# Mutating a nanobody against a Toprim domain-containing protein

The target was a Toprim domain-containing protein from a Candidatus Bathyarchaeota archaeon.

Target sequence: MNLKRDREQAIAELSLLLREAEETVDTVLVEGARDVEALKSLGYRGQIEVISRHEAHTTLAEKVAERGGTVLILSDFDREGKRINREMLLLLESMGVRVEADMRRRIGRLMATLGTRAVEDLDNIAGI

Starting nanobody, numbered sequentially along the chain: EVQLVESGGGLVQAGGSLRLSCVASGIDIGLDELAWYRQPPGNERDWVATIILRQTEYADSVKGRFTVSRDNAKNTLYLQMNSLEPEDTATYYCWDDDEEIWGQGTLVTVSS

Structure prediction before any mutation:
Amino acid sequence: MNLKRDREQAIAELSLLLREAEETVDTVLVEGARDVEALKSLGYRGQIEVISRHEAHTTLAEKVAERGGTVLILSDFDREGKRINREMLLLLESMGVRVEADMRRRIGRLMATLGTRAVEDLDNIAGI
Amino acid sequence: EVQLVESGGGLVQAGGSLRLSCVASGIDIGLDELAWYRQPPGNERDWVATIILRQTEYADSVKGRFTVSRDNAKNTLYLQMNSLEPEDTATYYCWDDDEEIWGQGTLVTVSS
């Protein structure tokens, strides 16, 4: 199998998921500014909020809940990022916010195909 | 030591039902993202279903026939499998995504 073609297919599928997110998700949460840049480079034009390491997660969840709508959590897919995902998921759902967990899972599977657990790597991997 | 142990597999005729269990020990599965995968004979491990909090998702091939659920008091993940088909024959594995651990699997054989 042509590895370059498999990577290109995964990148195309990721781009399609991000376009779907623009129509179904009101806020995307990421871990840092480089993740914001990566998502924007892949064409995501929706609202992105950063999960600051210096801000209590409850404070961020309250801000996101005031905005309302559906949230996609795109913390990284390493152990720390998965812990952040679970904590934010709990907080947001306790505040009545809908969280799009399936889209995160589908993105994670594509990122594994691309050989990364870090969202910030995606623009570099896609050749942008 | 953290372990996931599947049970409930066996031989069943097409159209039948089976309920798989995955009991966790050494951890509290609590709010973990949990999933079922299956590996048909001679094939790769395929995703079947995922549960996180109240949200569930299913592979297209099992939608409407399989139901994933959890009982946190028993520290157990379940897979209810109805309307079984021969193509459902596989070793079924539970996966705890937060802990990144697999169970050892339970074999389901669906005869026609």

All structures and binding effects described here, however plausible, were computed rather than measured.

## Leu53 to Ile, Glu99 to Ile

The binder's Leu53 in CDR2 and Glu99 in CDR3 both became isoleucine. Neither had assignable contacts, since the starting design lacked a reliable pose. Predicted binding was improved, making this mutant the running best. Ile53 packed against target Leu89, while Ile99 found no lasting partner. A better hydrophobic fit at 53 may have helped, as may removing a charge at 99.

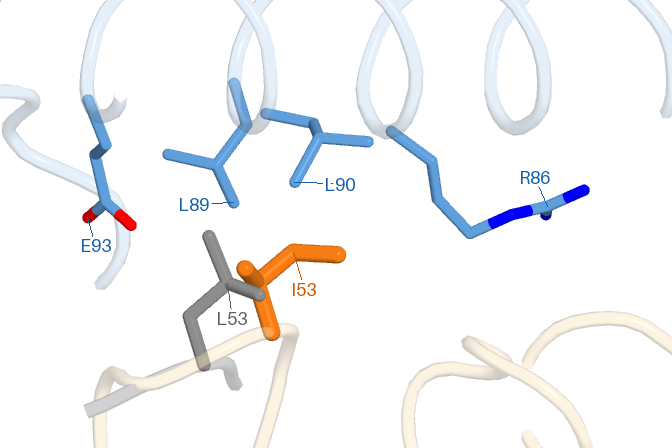
Leu53 to Ile near target Leu89 and Leu90, with the old side chain gray, the new one orange and target residues blue. Each close-up shows one of several predicted models, with close polar atoms joined by dashes; the description keeps to bonds found in a majority of the models.

## Ile53 to Leu, Asp97 to Glu

Ile53, which rested on target Leu89, returned to leucine. Asp97 in CDR3, which held target Lys82 through a salt bridge and a backbone hydrogen bond, became glutamate. Predicted binding was greatly reduced, and no dependable pose remained. Both mutations preserved chemical character, suggesting that branching or length mattered at one or both sites.

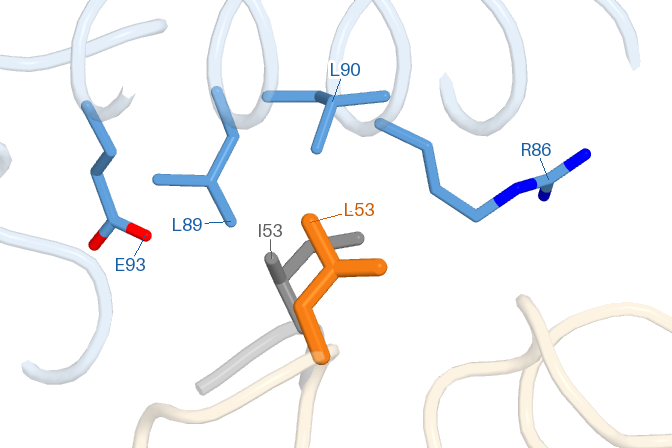
Ile53 to Leu, overlaid on the earlier pose near target Leu89 and Leu90.

## Leu31 to Tyr, Gln55 to Glu, Asp98 to Asn

Leu31 in CDR1 had grazed target Arg86 and Leu90. Gln55 in CDR2 had hydrogen-bonded to target Glu93 and the Val99 backbone, and Asp98 in CDR3 had packed and salt-bridged with target Arg86. With tyrosine, glutamate and asparagine in their places, predicted binding was sharply reduced and the pose became uncertain. Glu55 would face another acid, and neutral Asn98 could not form a salt bridge.

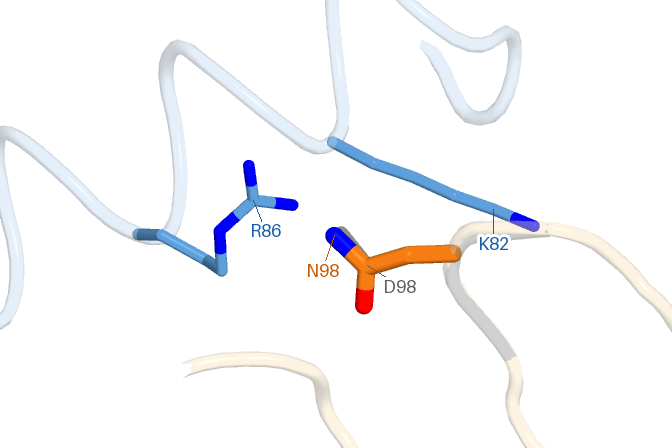
Asp98 to Asn, overlaid on the earlier pose beside target Lys82 and Arg86.

## Ile52 to Leu, Arg54 to Leu, Gln55 to Asn

These mutations all lay in CDR2, where Ile52 packed on target Leu89, Arg54 paired with target Glu93, and Gln55 bonded to Glu93 and the target's Val99 backbone. The mutant showed greatly reduced predicted binding and could not be placed reliably. Losing the positive charge and shortening the amide may both have loosened the hold on Glu93.

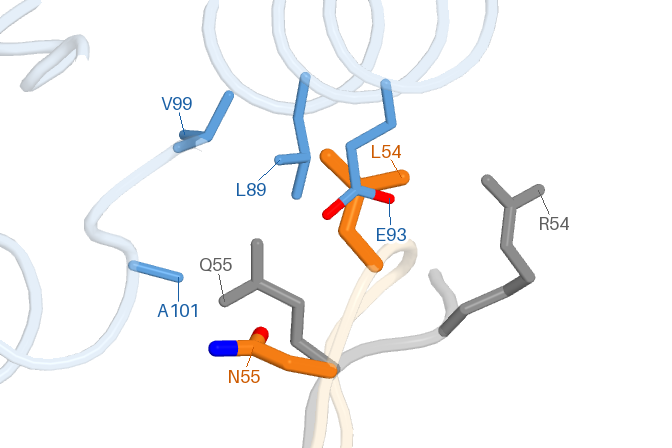
Gln55 to Asn and Arg54 to Leu, overlaid on the earlier pose near target Glu93 and Val99.

## Leu31 to Phe, Asp98 to Thr

Phenylalanine replaced Leu31, which lightly touched target Arg86 and Leu90, and threonine replaced Asp98, the salt-bridge partner of Arg86. Predicted binding was strongly reduced, leaving no trustworthy pose. Threonine cannot balance arginine's charge, a plausible cause, though the ring's effect was not separated.

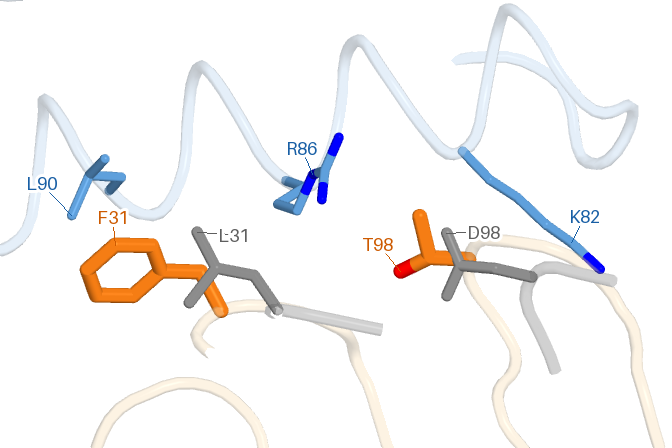
Asp98 to Thr and Leu31 to Phe near target Lys82, Arg86 and Leu90.

## Ile53 to Met, Arg54 to Asn, Asp97 to Glu

Before these mutations, Ile53 lay against target Leu89, while Arg54 and Asp97 formed salt bridges with target Glu93 and Lys82, respectively. Predicted binding was again much reduced, with no settled pose. Flexible methionine, uncharged asparagine and longer glutamate each altered an existing contact, so any could have contributed.

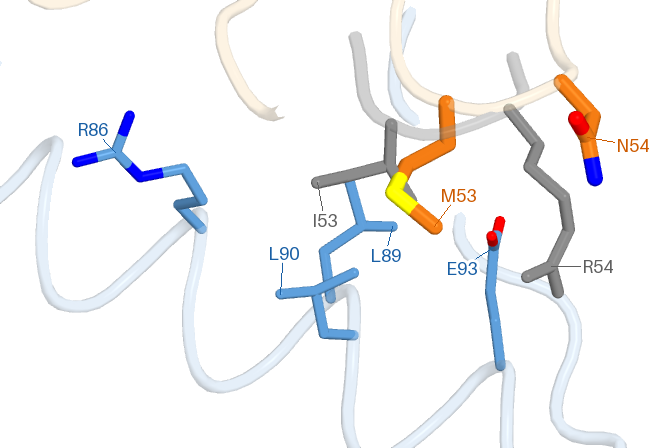
Ile53 to Met and Arg54 to Asn near target Leu89 and Glu93.

## Asp32 to Tyr, Ile52 to Val, Glu100 to Asp

Asp32 in CDR1 had only brushed target Arg86, and Ile52 had packed on target Leu89. Glu100 in CDR3 had bridged target Lys82 and Arg117. The three mutations greatly reduced predicted binding and left the pose unresolved. Valine and aspartate are each one carbon smaller than the residues they replaced and may have fallen short of their partners.

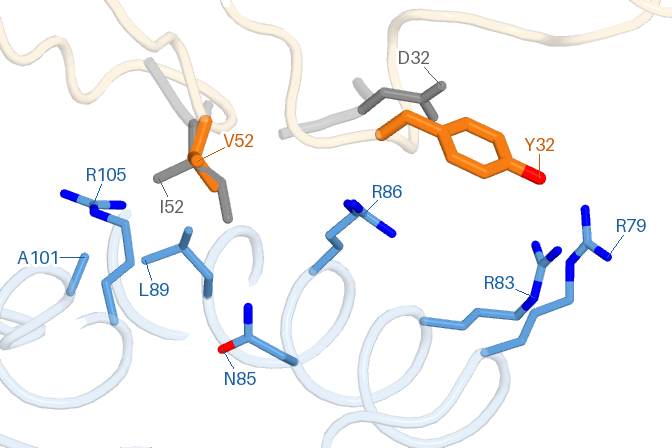
Ile52 to Val and Asp32 to Tyr near target Asn85, Arg86 and Leu89.

## Asp97 to Trp, Glu100 to Tyr

Aromatic residues replaced the two binder acids that paired with target Lys82, one of which, Glu100, also reached target Arg117. Predicted binding was reduced by a wide margin, and no credible pose emerged. The rings probably could not substitute for carboxylates against this positively charged patch.

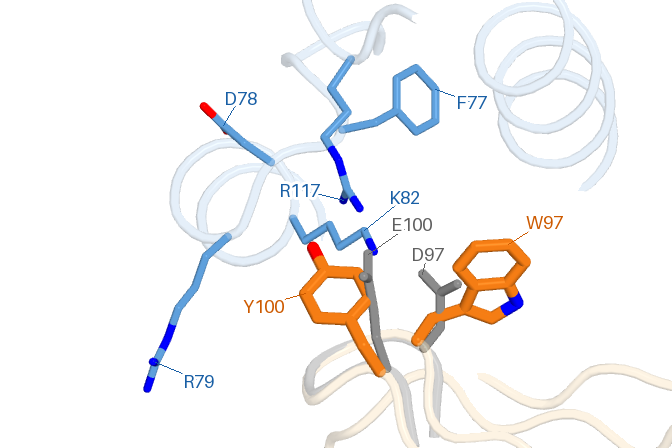
Glu100 to Tyr and Asp97 to Trp, overlaid on the earlier pose near target Lys82 and Arg117.

## Asp32 to Tyr, Glu57 to Leu, Asp98 to Glu

Asp32 had skimmed target Arg86, and Asp98 had packed and salt-bridged with it. Glu57 in CDR2 had sat against target Asp102, bringing two negative charges together. Predicted binding was greatly improved, and all three mutations entered the running best.

Leu57 packed on target Ala101 and Asp102. Glu98 kept its contacts with Arg86 and added packing on target Lys82, while Tyr32 still only grazed Arg86. The binder's Ile53 also gained contact with target Leu90. Replacing charge repulsion with nonpolar packing at 57 was a plausible explanation, although that mutation was not tested alone.

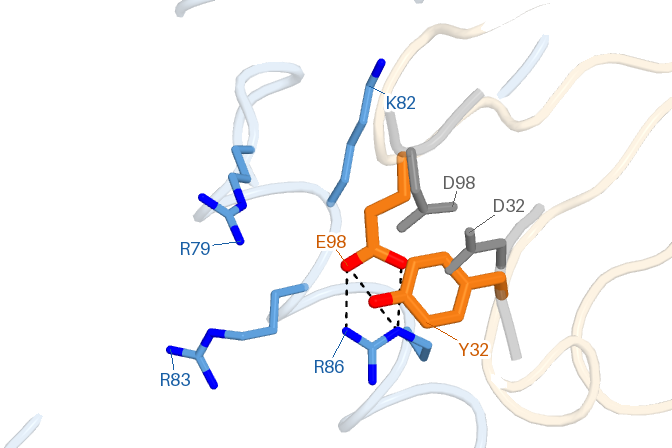
Asp98 to Glu and Asp32 to Tyr near target Lys82 and Arg86.

## Gln55 to Asn, Glu98 to Asp

This mutant shortened Gln55, which bonded to target Glu93 and the Val99 backbone, and Glu98, which packed on target Lys82 and Arg86 and salt-bridged the latter. Predicted binding was greatly reduced. Asn55 kept the Glu93 bond but lost the backbone bond, and Asp98 kept only the salt bridge. Since aspartate at 98 had supported a pose before, the shorter reach of Asn55 seemed the likelier problem.

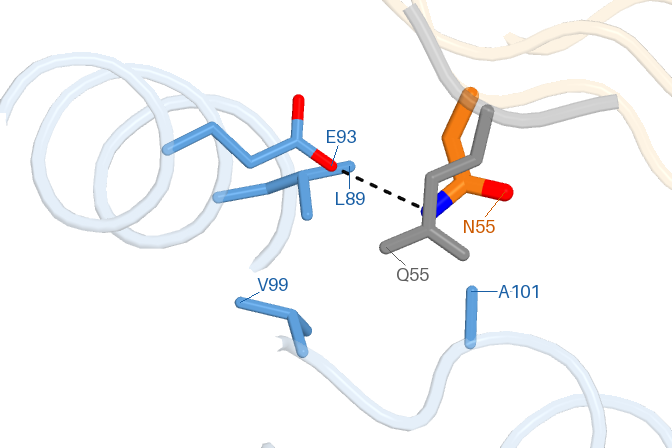
Gln55 to Asn near target Glu93 and Val99.

## Leu31 to Phe, Ile53 to Tyr

Leu31 by now made a backbone hydrogen bond with target Arg86, and Ile53 packed on target Leu89 and Leu90. Making both aromatic reduced predicted binding. Tyr53 kept both leucine contacts and reached target Glu93, but Phe31 lost the hydrogen bond and only skirted Arg86 and Leu90. The added bulk may have shifted CDR1.

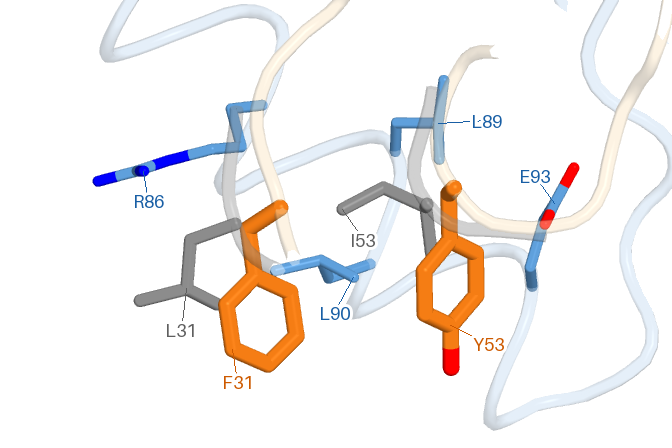
Ile53 to Tyr and Leu31 to Phe near target Arg86, Leu89, Leu90 and Glu93.

## Glu33 to Ser, Gln55 to Met

Serine replaced Glu33 in CDR1, which had marginal contact with target Asn85, and methionine replaced Gln55, the partner of target Glu93 and Val99. Predicted binding was heavily reduced, and the pose became unreliable. Methionine has roughly glutamine's length but lacks its amide, so lost hydrogen bonds were a likely factor.

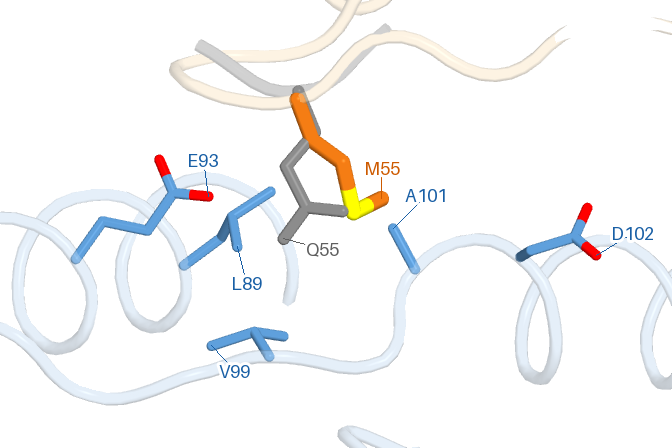
Gln55 to Met, overlaid on the earlier pose near target Glu93 and Val99.

## Leu31 to Ala, Thr50 to Ile

Leu31 had its backbone hydrogen bond with target Arg86, while Thr50 in CDR2 scarcely met target Arg105. With alanine and isoleucine substituted, predicted binding was greatly reduced and no convincing pose formed. The contacts did not explain this, since alanine can still make backbone bonds and Thr50 had little contact to lose.

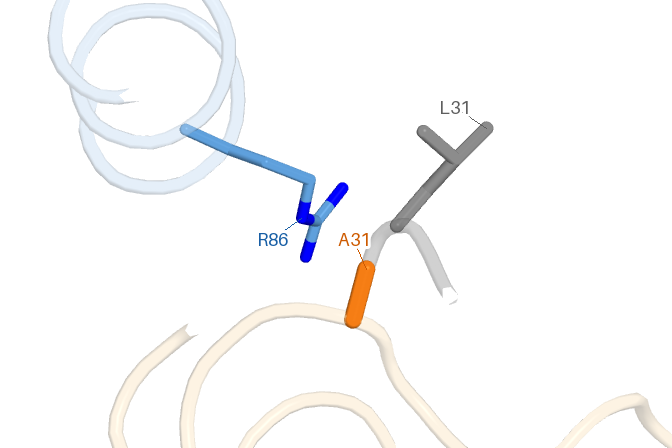
Leu31 to Ala beside target Arg86.

## Ile52 to Val, Leu57 to Ile, Asp97 to Tyr

Ile52 had packed on target Leu89, and Leu57 on target Ala101 and Asp102. Asp97 had engaged target Lys82 through packing, a salt bridge and a backbone hydrogen bond. This mutant's predicted binding was steeply reduced, with no firm pose. Removing the acid was the most drastic chemical change, though the reshaped aliphatic side chains may also have fitted poorly.

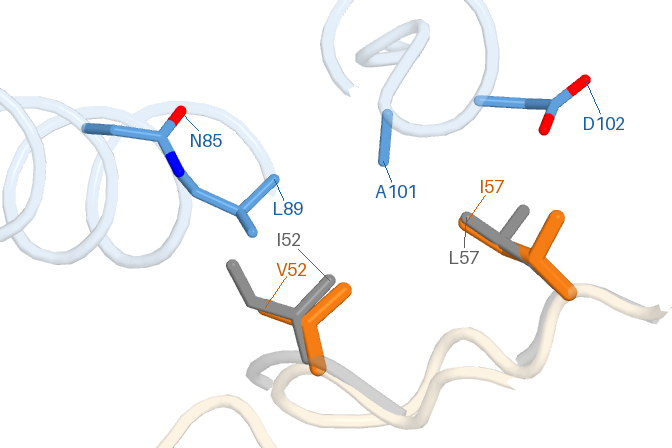
Leu57 to Ile and Ile52 to Val near target Leu89, Ala101 and Asp102.

## Leu57 to Tyr, Asp97 to Asn

Tyrosine replaced Leu57, which lay on target Ala101 and Asp102, and asparagine replaced Asp97 at target Lys82. Predicted binding was greatly reduced. Tyr57 packed on Asp102 and bonded to its backbone but left Ala101, and the binder's Thr50 gained packing on target Arg105. Asn97 retained only the backbone bond to Lys82. The new contacts apparently did not offset the lost salt bridge and packing.

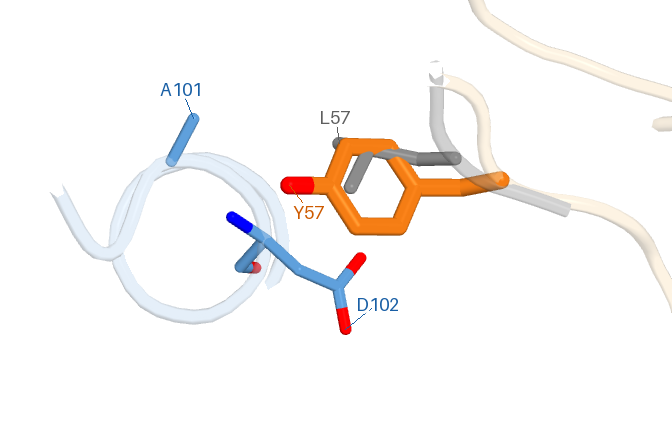
Leu57 to Tyr beside target Ala101 and Asp102.

## Leu31 to Phe, Asp97 to Gln

Leu31, backbone-bonded to target Arg86, became phenylalanine, and Asp97, paired with target Lys82, became glutamine. The result was much reduced predicted binding and an undetermined pose. Glutamine changed both charge and length at 97, where no replacement had yet appeared in an improved mutant.

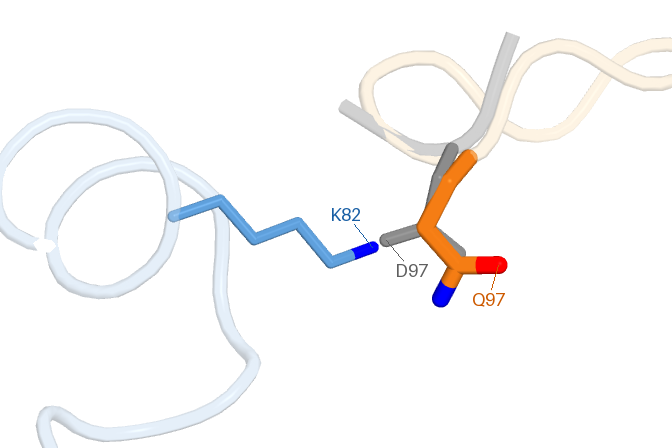
Asp97 to Gln beside target Lys82.

## Ile29 to Val, Leu31 to Phe

Both mutations were in CDR1, where Ile29 had no persistent target contact and Leu31 made its backbone bond with target Arg86. Predicted binding was improved, and this became the running best. Phe31 kept the bond and Val29 stayed off the target, so contacts did not explain the gain. Phe31 was evidently acceptable here, suggesting that its accompanying mutations caused the earlier losses, unless Val29 helped accommodate it.

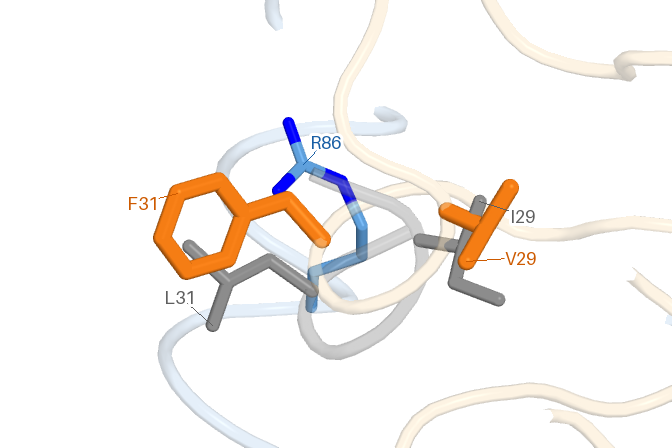
Leu31 to Phe and Ile29 to Val near target Arg86.

## Ile52 to Val, Gln55 to Ile

Valine replaced Ile52, which lay against target Leu89, and isoleucine replaced Gln55, which bonded to target Glu93 and Val99. Predicted binding was reduced. Val52 still packed on Leu89, while Ile55 exchanged both hydrogen bonds for packing on target Leu89, Glu93 and Ala101. Nonpolar contact seemed an incomplete substitute for the amide, although the smaller Val52 may also have contributed.

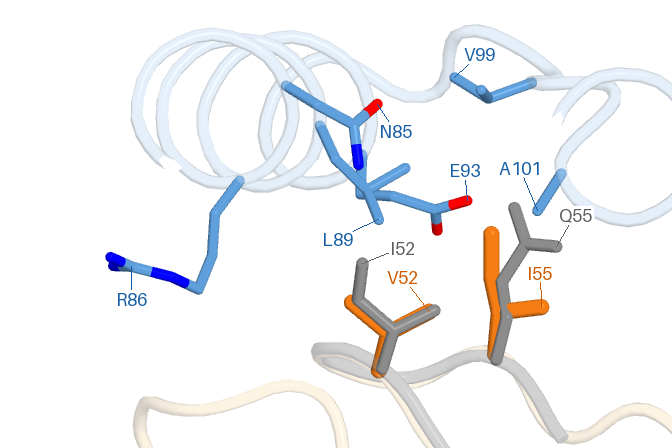
Gln55 to Ile and Ile52 to Val near target Leu89, Glu93, Val99 and Ala101.

## Thr56 to Lys, Glu98 to Asp, Ile99 to Asp

Thr56 in CDR2 had no regular target partner, Glu98 salt-bridged target Arg86, and Ile99 just brushed target Arg79. With these three mutations, predicted binding was improved, and all were kept.

Asp99 formed a salt bridge with Arg79, and Asp98 both paired with and packed on Arg86. Lys56 made no stable contact, and the binder's Asp97 lost its packing on target Lys82. The added charge pair was the likeliest benefit. The starting design had also carried an acid at 99, so its value may depend on length or on the other mutations.

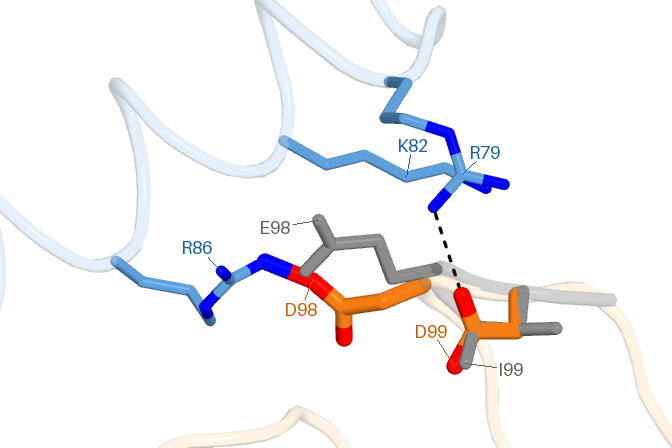
Glu98 to Asp and Ile99 to Asp near target Arg79, Lys82 and Arg86.

## The resulting design

That mutant was the best overall, with a confidently modelled interface and greatly improved predicted binding over the start. It carried Ile29 to Val, Leu31 to Phe, Asp32 to Tyr, Leu53 to Ile, Thr56 to Lys, Glu57 to Leu and Glu99 to Asp.

Final sequence: EVQLVESGGGLVQAGGSLRLSCVASGIDVGFYELAWYRQPPGNERDWVATIIIRQKLYADSVKGRFTVSRDNAKNTLYLQMNSLEPEDTATYYCWDDDDEIWGQGTLVTVSS

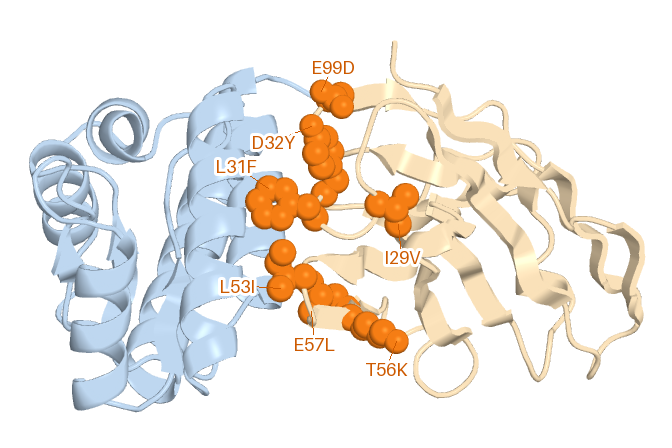
The whole final complex, with the target pale blue, the binder pale orange and side chains that differ from the start as orange spheres.

## What the target wants from a binder

The predictions favored an acidic CDR3 against the target's basic patch. The binder's Asp97 paired with target Lys82, Asp98 with Arg86, Asp99 with Arg79, and Glu100 with Lys82 and Arg117. Position 98 accepted either acid, whereas every mutant altering Asp97 or Glu100 had greatly reduced predicted binding.

In CDR2, they favored aliphatic packing around a polar anchor. Ile52 and Ile53 covered target Leu89, with Ile53 also reaching Leu90, and Leu57 lay on target Ala101 and Asp102. Between them, Gln55 hydrogen-bonded to target Glu93 and the Val99 backbone, and none of its replacements was carried forward. Outside these loops, the binder's Phe31 packed and backbone-bonded with target Arg86, and framework Trp47 packed on target Arg105.

The predictions argued against neutralizing the CDR3 acids, shortening Gln55 or removing its amide, and placing an acid beside target Asp102. They also favored keeping the binder's Arg54, although its early salt bridge was not among the final contacts. Because every mutant combined several mutations, these preferences remain inferences.